# Nanobody mutations at the active-site face of an actinomycete thioredoxin

The target is a thioredoxin from Actinomycetes, one of a family of small proteins that reduce disulfide bonds through a pair of cysteines.

Target sequence: MSNARDVTAETFDTEVLQSSKPVVVDFWADWCRPCLAFAPILDQLASDHSDKINLVKVDTEAEPQLAAKYGIMALPTLKVFVNGEVVNSLSGLRSKAALETELAGILS

The site of interest spans the active-site region (D30, W31, C32, P34), the stretch from D59 to A68, which runs from a strand through a loop into a helix, and the loop from I72 to L75.

The binder is a 116-residue nanobody that initially has no reliably modelled position on the target.

Starting sequence: EVQLVESGGGQVETGGSLRLSCQASGSTFSIPPAAWFRQRPGKEREFVATISRSGDSTTYGSSVKGRFTISRDNAKSTVYLQMNSLKPEDTAVYYCYALLGYRLSWGQGTQVTVSS

Predicted starting complex, target first:
Amino acid sequence: MSNARDVTAETFDTEVLQSSKPVVVDFWADWCRPCLAFAPILDQLASDHSDKINLVKVDTEAEPQLAAKYGIMALPTLKVFVNGEVVNSLSGLRSKAALETELAGILS
Amino acid sequence: EVQLVESGGGQVETGGSLRLSCQASGSTFSIPPAAWFRQRPGKEREFVATISRSGDSTTYGSSVKGRFTISRDNAKSTVYLQMNSLKPEDTAVYYCYALLGYRLSWGQGTQVTVSS
Repeated sequence: MSNARDVTAETFDTEVLQSSKPVVVDFWADWCRPCLAFAPILDQLASDHSDKINLVKVDTEAEPQLAAKYGIMALPTLKVFVNGEVVNSLSGLRSKAALETELAGILS
Repeated sequence: EVQLVESGGGQVETGGSLRLSCQASGSTFSIPPAAWFRQRPGKEREFVATISRSGDSTTYGSSVKGRFTISRDNAKSTVYLQMNSLKPEDTAVYYCYALLGYRLSWGQGTQVTVSS
């Protein structure tokens, strides 16, 4: 079972950078309507691919340091981390199928 | 085009005070969540303070806590940073970082110089 976990600047290293699995990081805010629409899509993606990826989320209002560090310029934005490095960055709401295509390299 | 414009920087003596302003222009969307960052000479940009959309929640970097106060005036779409008891190590370019619509933006920065 995979649930999106809130990650902070204090937990980011452990939950994201040191993870043995690819981590999809959802940068979002609670007033961002496209972000709220994206959440169930991401939950389904993570559930369907739980053997391949972890899903976490970062509240950009609470963690502006992380948003700044990773150059977040629009919400929602996904940053995909593999072995502590960003390997993909996707801005904007999209379908689960589009995500599976765009992330095929880590889901296959 | 919506821009973040910082103002209020300048030179001040140790122990002095300055108030920085960050104003969103061009958009009728009033009030993003906002933060101040600064870049000291030879250092990476560092977090200073953040304020929620309502103004009810604030967080400060440890080096400024107790001396700086972040606030907002939602009617003017403006976020402020009141800087008291300034020290030479507070010398930096101060940047506003805020979400305008669904985009996160930096201002161009305002220089603060604290002389000893």

Both chains are numbered sequentially, without an antibody numbering scheme. Every mutation is in the nanobody, and each variant is compared with the baseline, the best design up to that point. All structures, gains, losses and neutral effects described here are computed, not measured.

## 1. P33D+Y102S

P33D+Y102S is predicted to be deleterious. It puts an acid in CDR1 and replaces an aromatic ring in CDR3 with a small polar group. Neither design has a dependable pose, so contacts cannot explain the difference. The starting sequence remains the baseline.

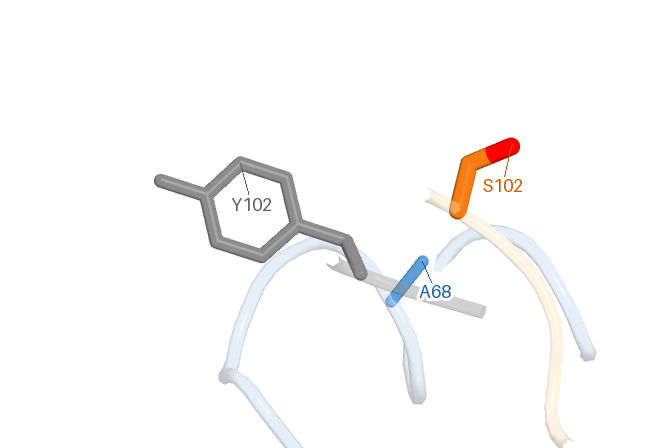
Y102S near target A68, with the old binder laid onto the new pose; the old side chain is gray, the new one orange and the target's residues blue. Throughout, dashed lines are the polar contacts of just the one model drawn; the text goes by what most predictions agree on, which may be fewer bonds.

## 2. Y102L

Y102L is predicted to be neutral. Leucine keeps this CDR3 position hydrophobic without the ring or hydroxyl. With the nanobody's placement still uncertain, the result says little about what the target prefers here, and the mutation is not adopted.

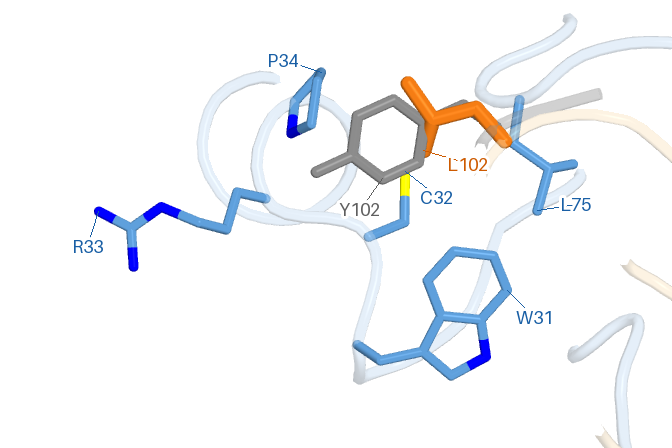
Y102L with target W31, C32, R33, P34 and L75.

## 3. Y97L+Y102F

Y97L+Y102F gives a predicted loss. Two CDR3 tyrosines give up their hydroxyls, and one its ring as well. Again there is no trustworthy interface from which to read a cause, and the baseline stands.

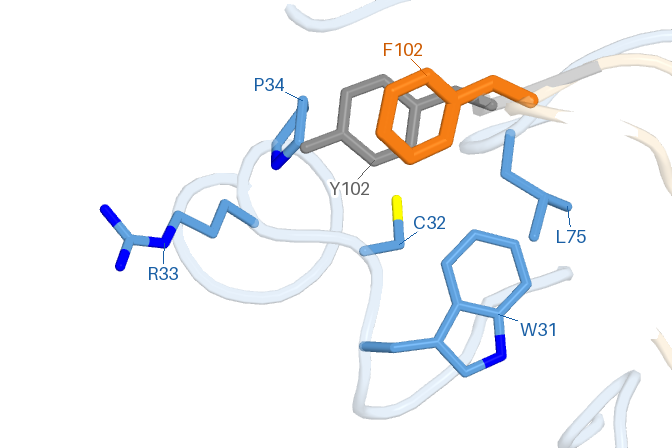
Y102F with target W31, C32, R33, P34 and L75.

## 4. S52R+L104F

S52R+L104F brings a large predicted gain. A well-defined pose now emerges. In CDR2, R52 forms salt bridges with target D59 and E61 and lies against E61. In CDR3, F104 nestles among target T60, A67, I72, M73 and L75, while its backbone hydrogen-bonds to that of M73.

A long cation suits the acidic patch, and a phenyl ring suits the largely nonpolar one, although this variant cannot divide the credit. Both mutations enter the baseline.

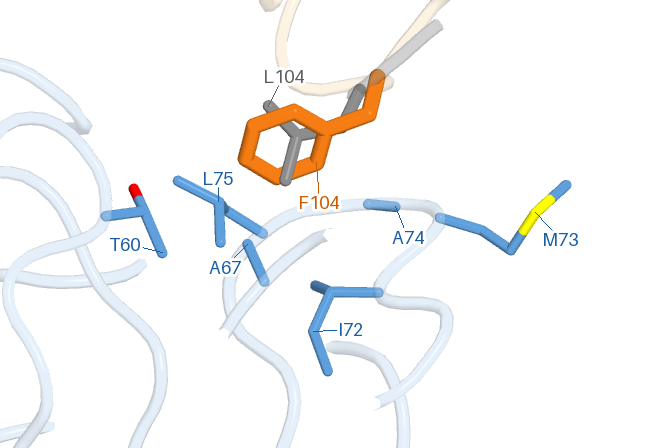
L104F with target T60, A67, I72, M73, A74 and L75.

## 5. P33R+R52S

With P33R+R52S, the nanobody is predicted to bind much more weakly. In the baseline, its P33 rests on target W31 and E61, and R52 supplies the salt bridges. The variant has no reliable pose, suggesting that an arginine in CDR1 cannot simply stand in for the one in CDR2. It is discarded.

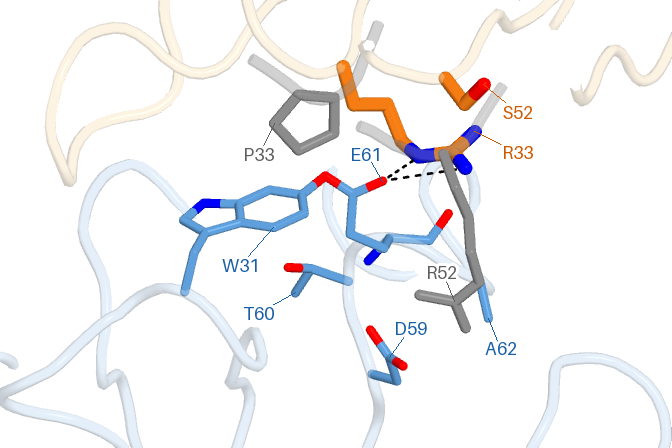
P33R and R52S with target W31, D59, T60, E61 and A62.

## 6. R53Y+Y102H

R53Y+Y102H produces a large predicted loss. Position 53 in CDR2 keeps its backbone hydrogen bond to target E61 but no longer leans on W31. The nanobody's Y102 covers target W31, C32 and P34 and makes a backbone hydrogen bond with L75, whereas H102 only grazes M73, A74 and L75. Both mutations uncover the target's tryptophan, a plausible cost, and neither is kept.

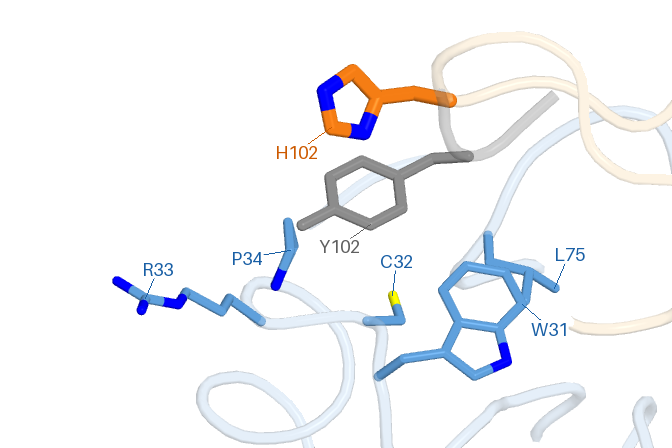
Y102H with target W31, C32, R33, P34 and L75.

## 7. P33G+Y102L

P33G+Y102L is predicted to be beneficial. L102 preserves the tyrosine's contacts with target W31, C32 and P34 and its backbone bond with L75, so an aromatic ring appears unnecessary here. G33 only brushes target E61, where proline lay against both W31 and E61.

The contacts do not explain the gain, though glycine may let CDR1 settle more comfortably. Y102L was neutral alone, but in a design with no settled pose, so the credit remains shared. Both join the baseline.

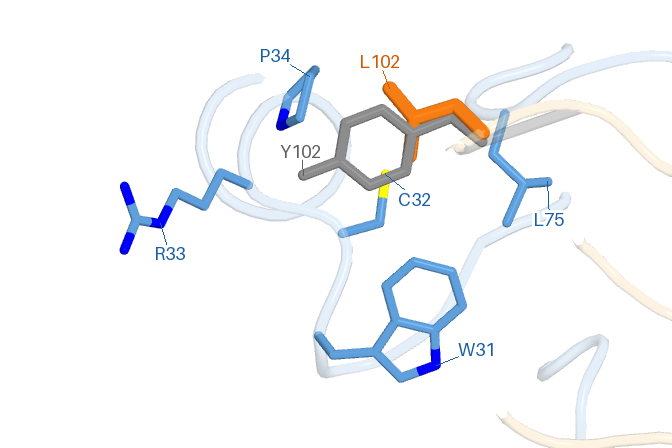
Y102L with target W31, C32, R33, P34 and L75.

## 8. T50V+G101W

T50V+G101W is predicted to be strongly deleterious. In CDR2, valine keeps threonine's contact with target P64 but lacks the hydroxyl that bonds to the E61 backbone. In CDR3, G101 skims target W31, while the bulky W101 finds no lasting partner.

Nanobody Y97, L99 and L102 also lose contact with target P64, L75 and C32, respectively. New contacts from R52 to target A62 and from Y97 to the I72 backbone evidently do not compensate, and the baseline is retained.

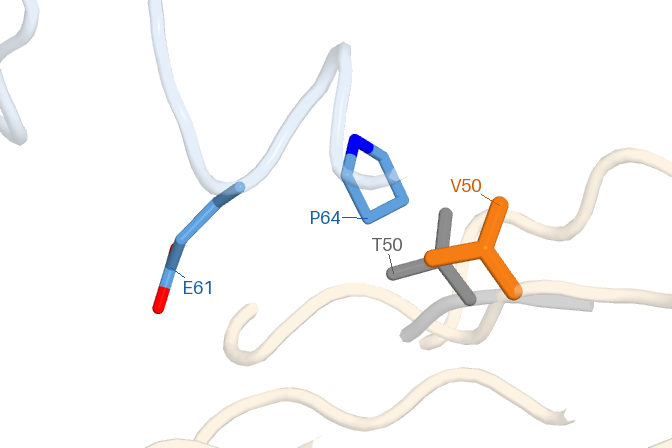
T50V with target E61 and P64.

## 9. P32G+R52S

A large predicted loss follows P32G+R52S. In CDR1, glycine gives up proline's contact with target W31 and only approaches E61. Serine gives up the salt bridges of R52, which in this baseline reach target D30 and D59.

Nanobody R53 picks up a salt bridge with target E61, and Y97 bonds to the A67 backbone. However, framework residues F37 and F47 leave target P64, and T50 loses its bond to E61. The interface appears to shift, and the pair is set aside.

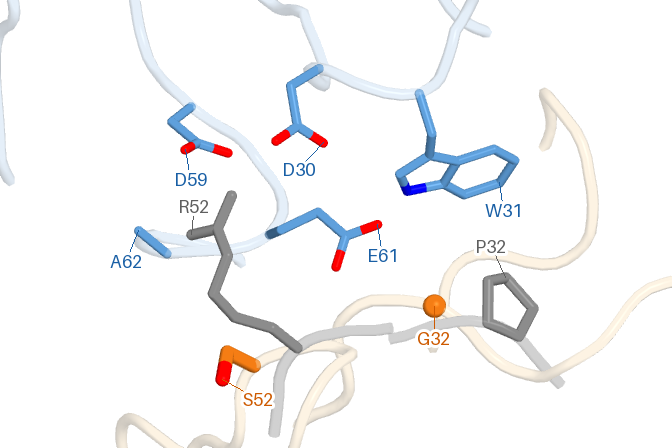
R52S and P32G with target D30, W31, D59, E61 and A62.

## 10. R52S+F104L

R52S+F104L, which restores two starting residues, is predicted to bind far more weakly. S52 has no persistent contact with the target. L104 keeps most of phenylalanine's neighbors and the backbone bond with target M73, but does not reach A67. Nanobody L102 also slips off target W31, while Y97 bonds to the I72 backbone. The larger contact change is at position 52, but either reversion could contribute. Neither is adopted.

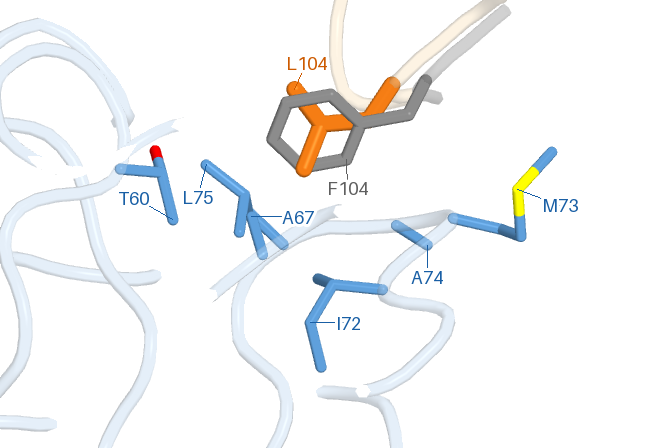
F104L with target T60, A67, I72, M73, A74 and L75.

## 11. T50L+L102W

For T50L+L102W, the result is a large predicted loss. The modelled pose becomes unreliable. In the baseline, nanobody T50 bonds to the target's E61 backbone and touches P64, while L102 covers the active-site region. Both replacements are bulkier, and leucine has no hydroxyl, so crowding or the missing bond could be responsible. The baseline is unchanged.

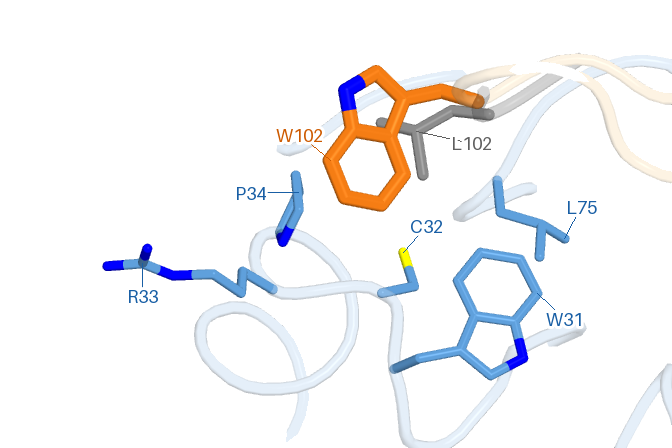
L102W with target W31, C32, R33, P34 and L75.

## 12. R52S

R52S alone is predicted to be strongly deleterious. The short, neutral serine just grazes target E61 and cannot replace the salt bridges to D30 and D59. Nanobody F37 and F47 again leave target P64, and T50 loses its bond to E61, although Y97 gains one to the I72 backbone.

R52 therefore seems to hold the neighboring surface in register, and it stays. Since its removal suffices for a large loss, variants 5, 9 and 10 say little about their other mutations.

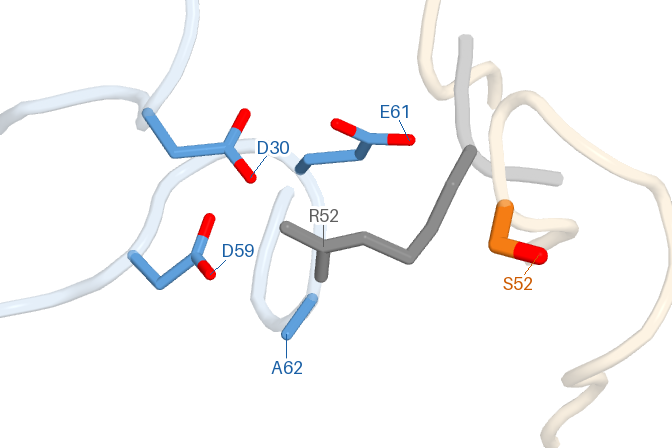
R52S with target D30, D59, E61 and A62.

## 13. P32G

With P32G alone, the nanobody is predicted to bind more tightly. Proline rests on target W31, whereas glycine makes only glancing contact with W31 and E61, so direct packing does not account for the gain. In the resulting model, the backbone of nanobody G33 hydrogen-bonds to target E61, and R52 pairs with D59 and E61. A more flexible CDR1 may permit this arrangement.

P32G enters the baseline. The loss in variant 9 thus most likely came from R52S.

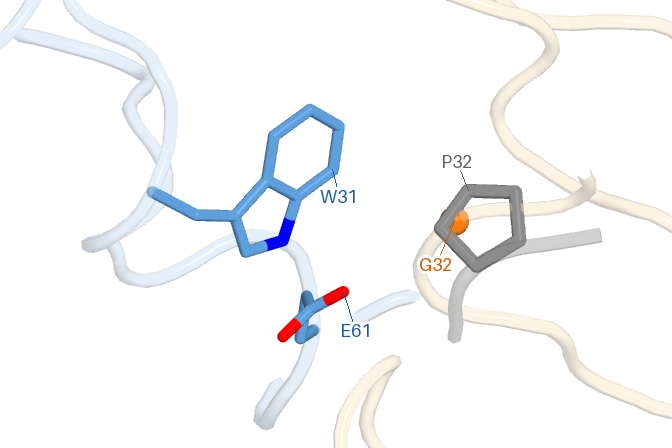
P32G with target W31 and E61.

## 14. G33Y+R52K

G33Y+R52K leads to a large predicted loss. No dependable pose remains. Lysine keeps the positive charge but lacks the broad guanidinium group with which R52 engages target D59 and E61. Tyrosine adds bulk where the G33 backbone bonds to E61. Either could be disruptive, so lysine is not ruled out by itself. Both mutations are dropped.

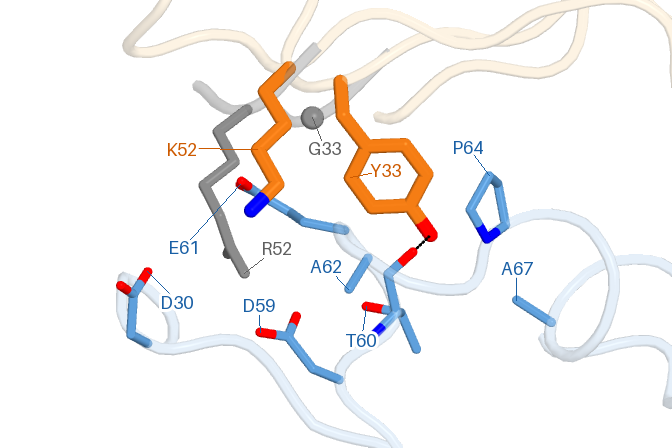
G33Y and R52K with target D30, D59, T60, E61, A62, P64 and A67.

## 15. L99Y

The CDR3 mutation L99Y is predicted to bind much more weakly. Leucine touches both target W31 and L75, but tyrosine keeps only W31. Nanobody R53 also leaves target W31, L102 leaves C32, and Y97 trades its bond to the A68 backbone for one to I72. The longer, rigid ring probably fits this space poorly and displaces its neighbors. L99 is retained.

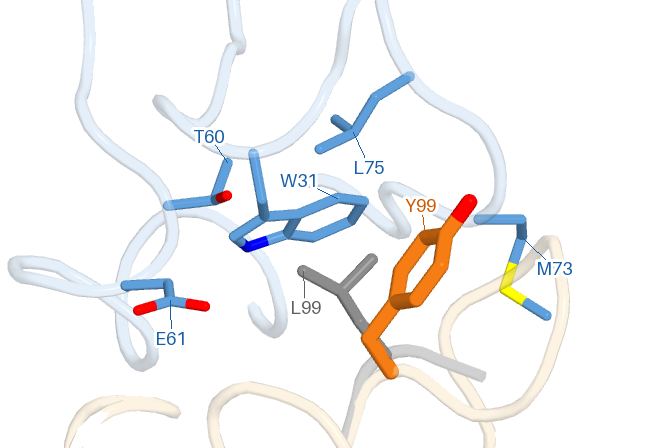
L99Y with target W31, T60, E61, M73 and L75.

## 16. Y97L+R103G

Y97L+R103G is predicted to be highly deleterious. Nanobody Y97 lies along target P64, A67 and A68 and hydrogen-bonds to the A68 backbone. Leucine loses that bond and makes only faint contact with P64 and A68.

Position 103 hardly meets target M73 and A74 with either residue, though glycine could loosen CDR3, and L102 does lose target W31. The contacts point toward Y97L without isolating it. The baseline stands.

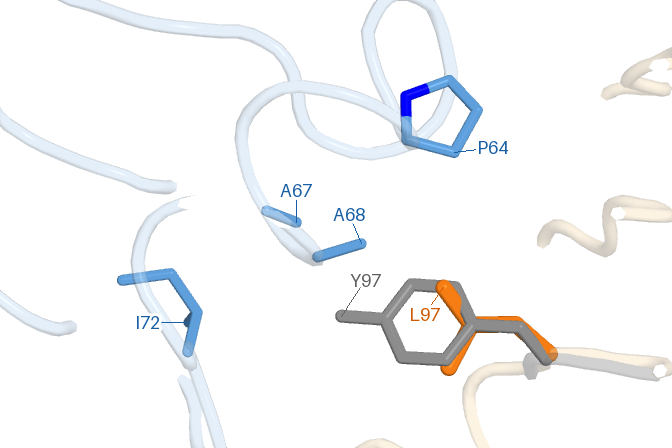
Y97L with target P64, A67, A68 and I72.

## 17. A35L+R52N

A35L+R52N results in a large predicted loss. The nanobody can no longer be placed reliably. Its small A35, in CDR1, sits against target P64, where leucine may be too large. Asparagine, like serine, lacks the charge and reach for salt bridges with target D59 and E61. Neither mutation is carried forward.

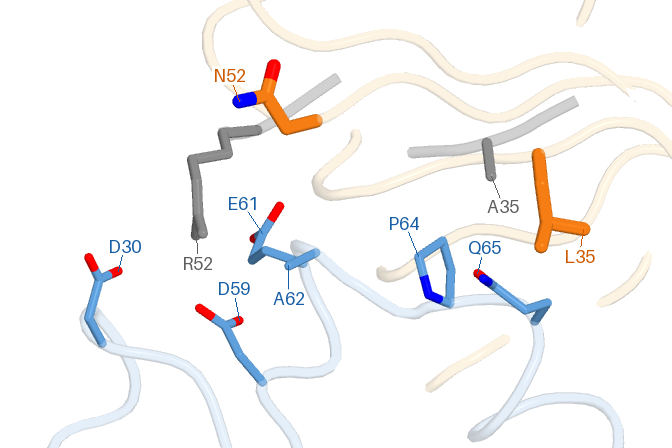
R52N and A35L with target D30, D59, E61, A62, P64 and Q65.

## 18. L102P+F104H

L102P+F104H is predicted to bind far more weakly. The backbone bonds to target L75 and M73 both survive, but P102 loses the packing on W31, C32 and P34, and the more polar H104 loses I72. Nanobody Y97 switches its bond from target A68 to I72, and L99 gains contact with E61. Backbone pairing thus seems insufficient without suitable nonpolar side chains. The variant is rejected.

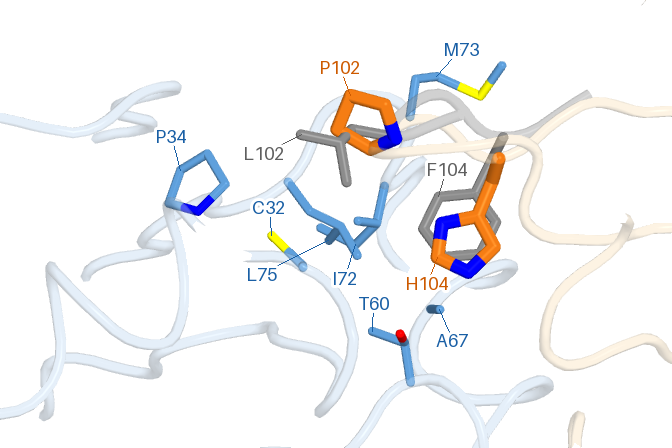
F104H and L102P with target C32, P34, T60, A67, I72, M73 and L75.

## What the target favors

The best design is variant 13, which carries P32G+P33G+S52R+Y102L+L104F. It has a confidently modelled interface and shows a large predicted gain over the start.

Final sequence: EVQLVESGGGQVETGGSLRLSCQASGSTFSIGGAAWFRQRPGKEREFVATIRRSGDSTTYGSSVKGRFTISRDNAKSTVYLQMNSLKPEDTAVYYCYALLGLRFSWGQGTQVTVSS

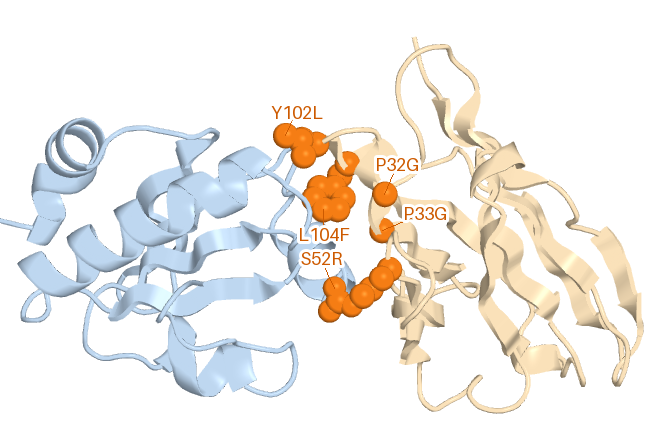
The final complex, with the target pale blue, the binder pale orange and the side chains that differ from the start as orange spheres.

The predictions favor arginine at nanobody position 52, facing the target's acidic D59 and E61. Target E61 also takes hydrogen bonds from nanobody T50 and from the backbones of G33 and R53. In CDR1, glycine is favored over proline at 32 and, on paired evidence only, at 33.

CDR3 appears to need well-fitted hydrophobic side chains: L99 against target W31 and L75, L102 over W31, C32 and P34, and F104 among T60, I72, M73 and L75. Positions 102 and 104 also pair with the target's backbone. Along the target's helix from P64 to A68, the favored design presents a small A35 and the aromatic F37, F47, Y97 and W106.

The clearest things to avoid are serine at nanobody position 52 and tyrosine at 99, each a large predicted loss alone. Added bulk at 33, 35, 50 or 101, loss of the hydroxyl at 50 or the tyrosine at 97, histidine, proline or tryptophan at 102, and histidine at 104 are also suspect, though each was seen only alongside another mutation. A new contact is not in itself a benefit: the bond from nanobody Y97 to target I72 recurs in variants predicted to bind more weakly. The predictions favor keeping the salt bridges, backbone bonds and close nonpolar fit intact together.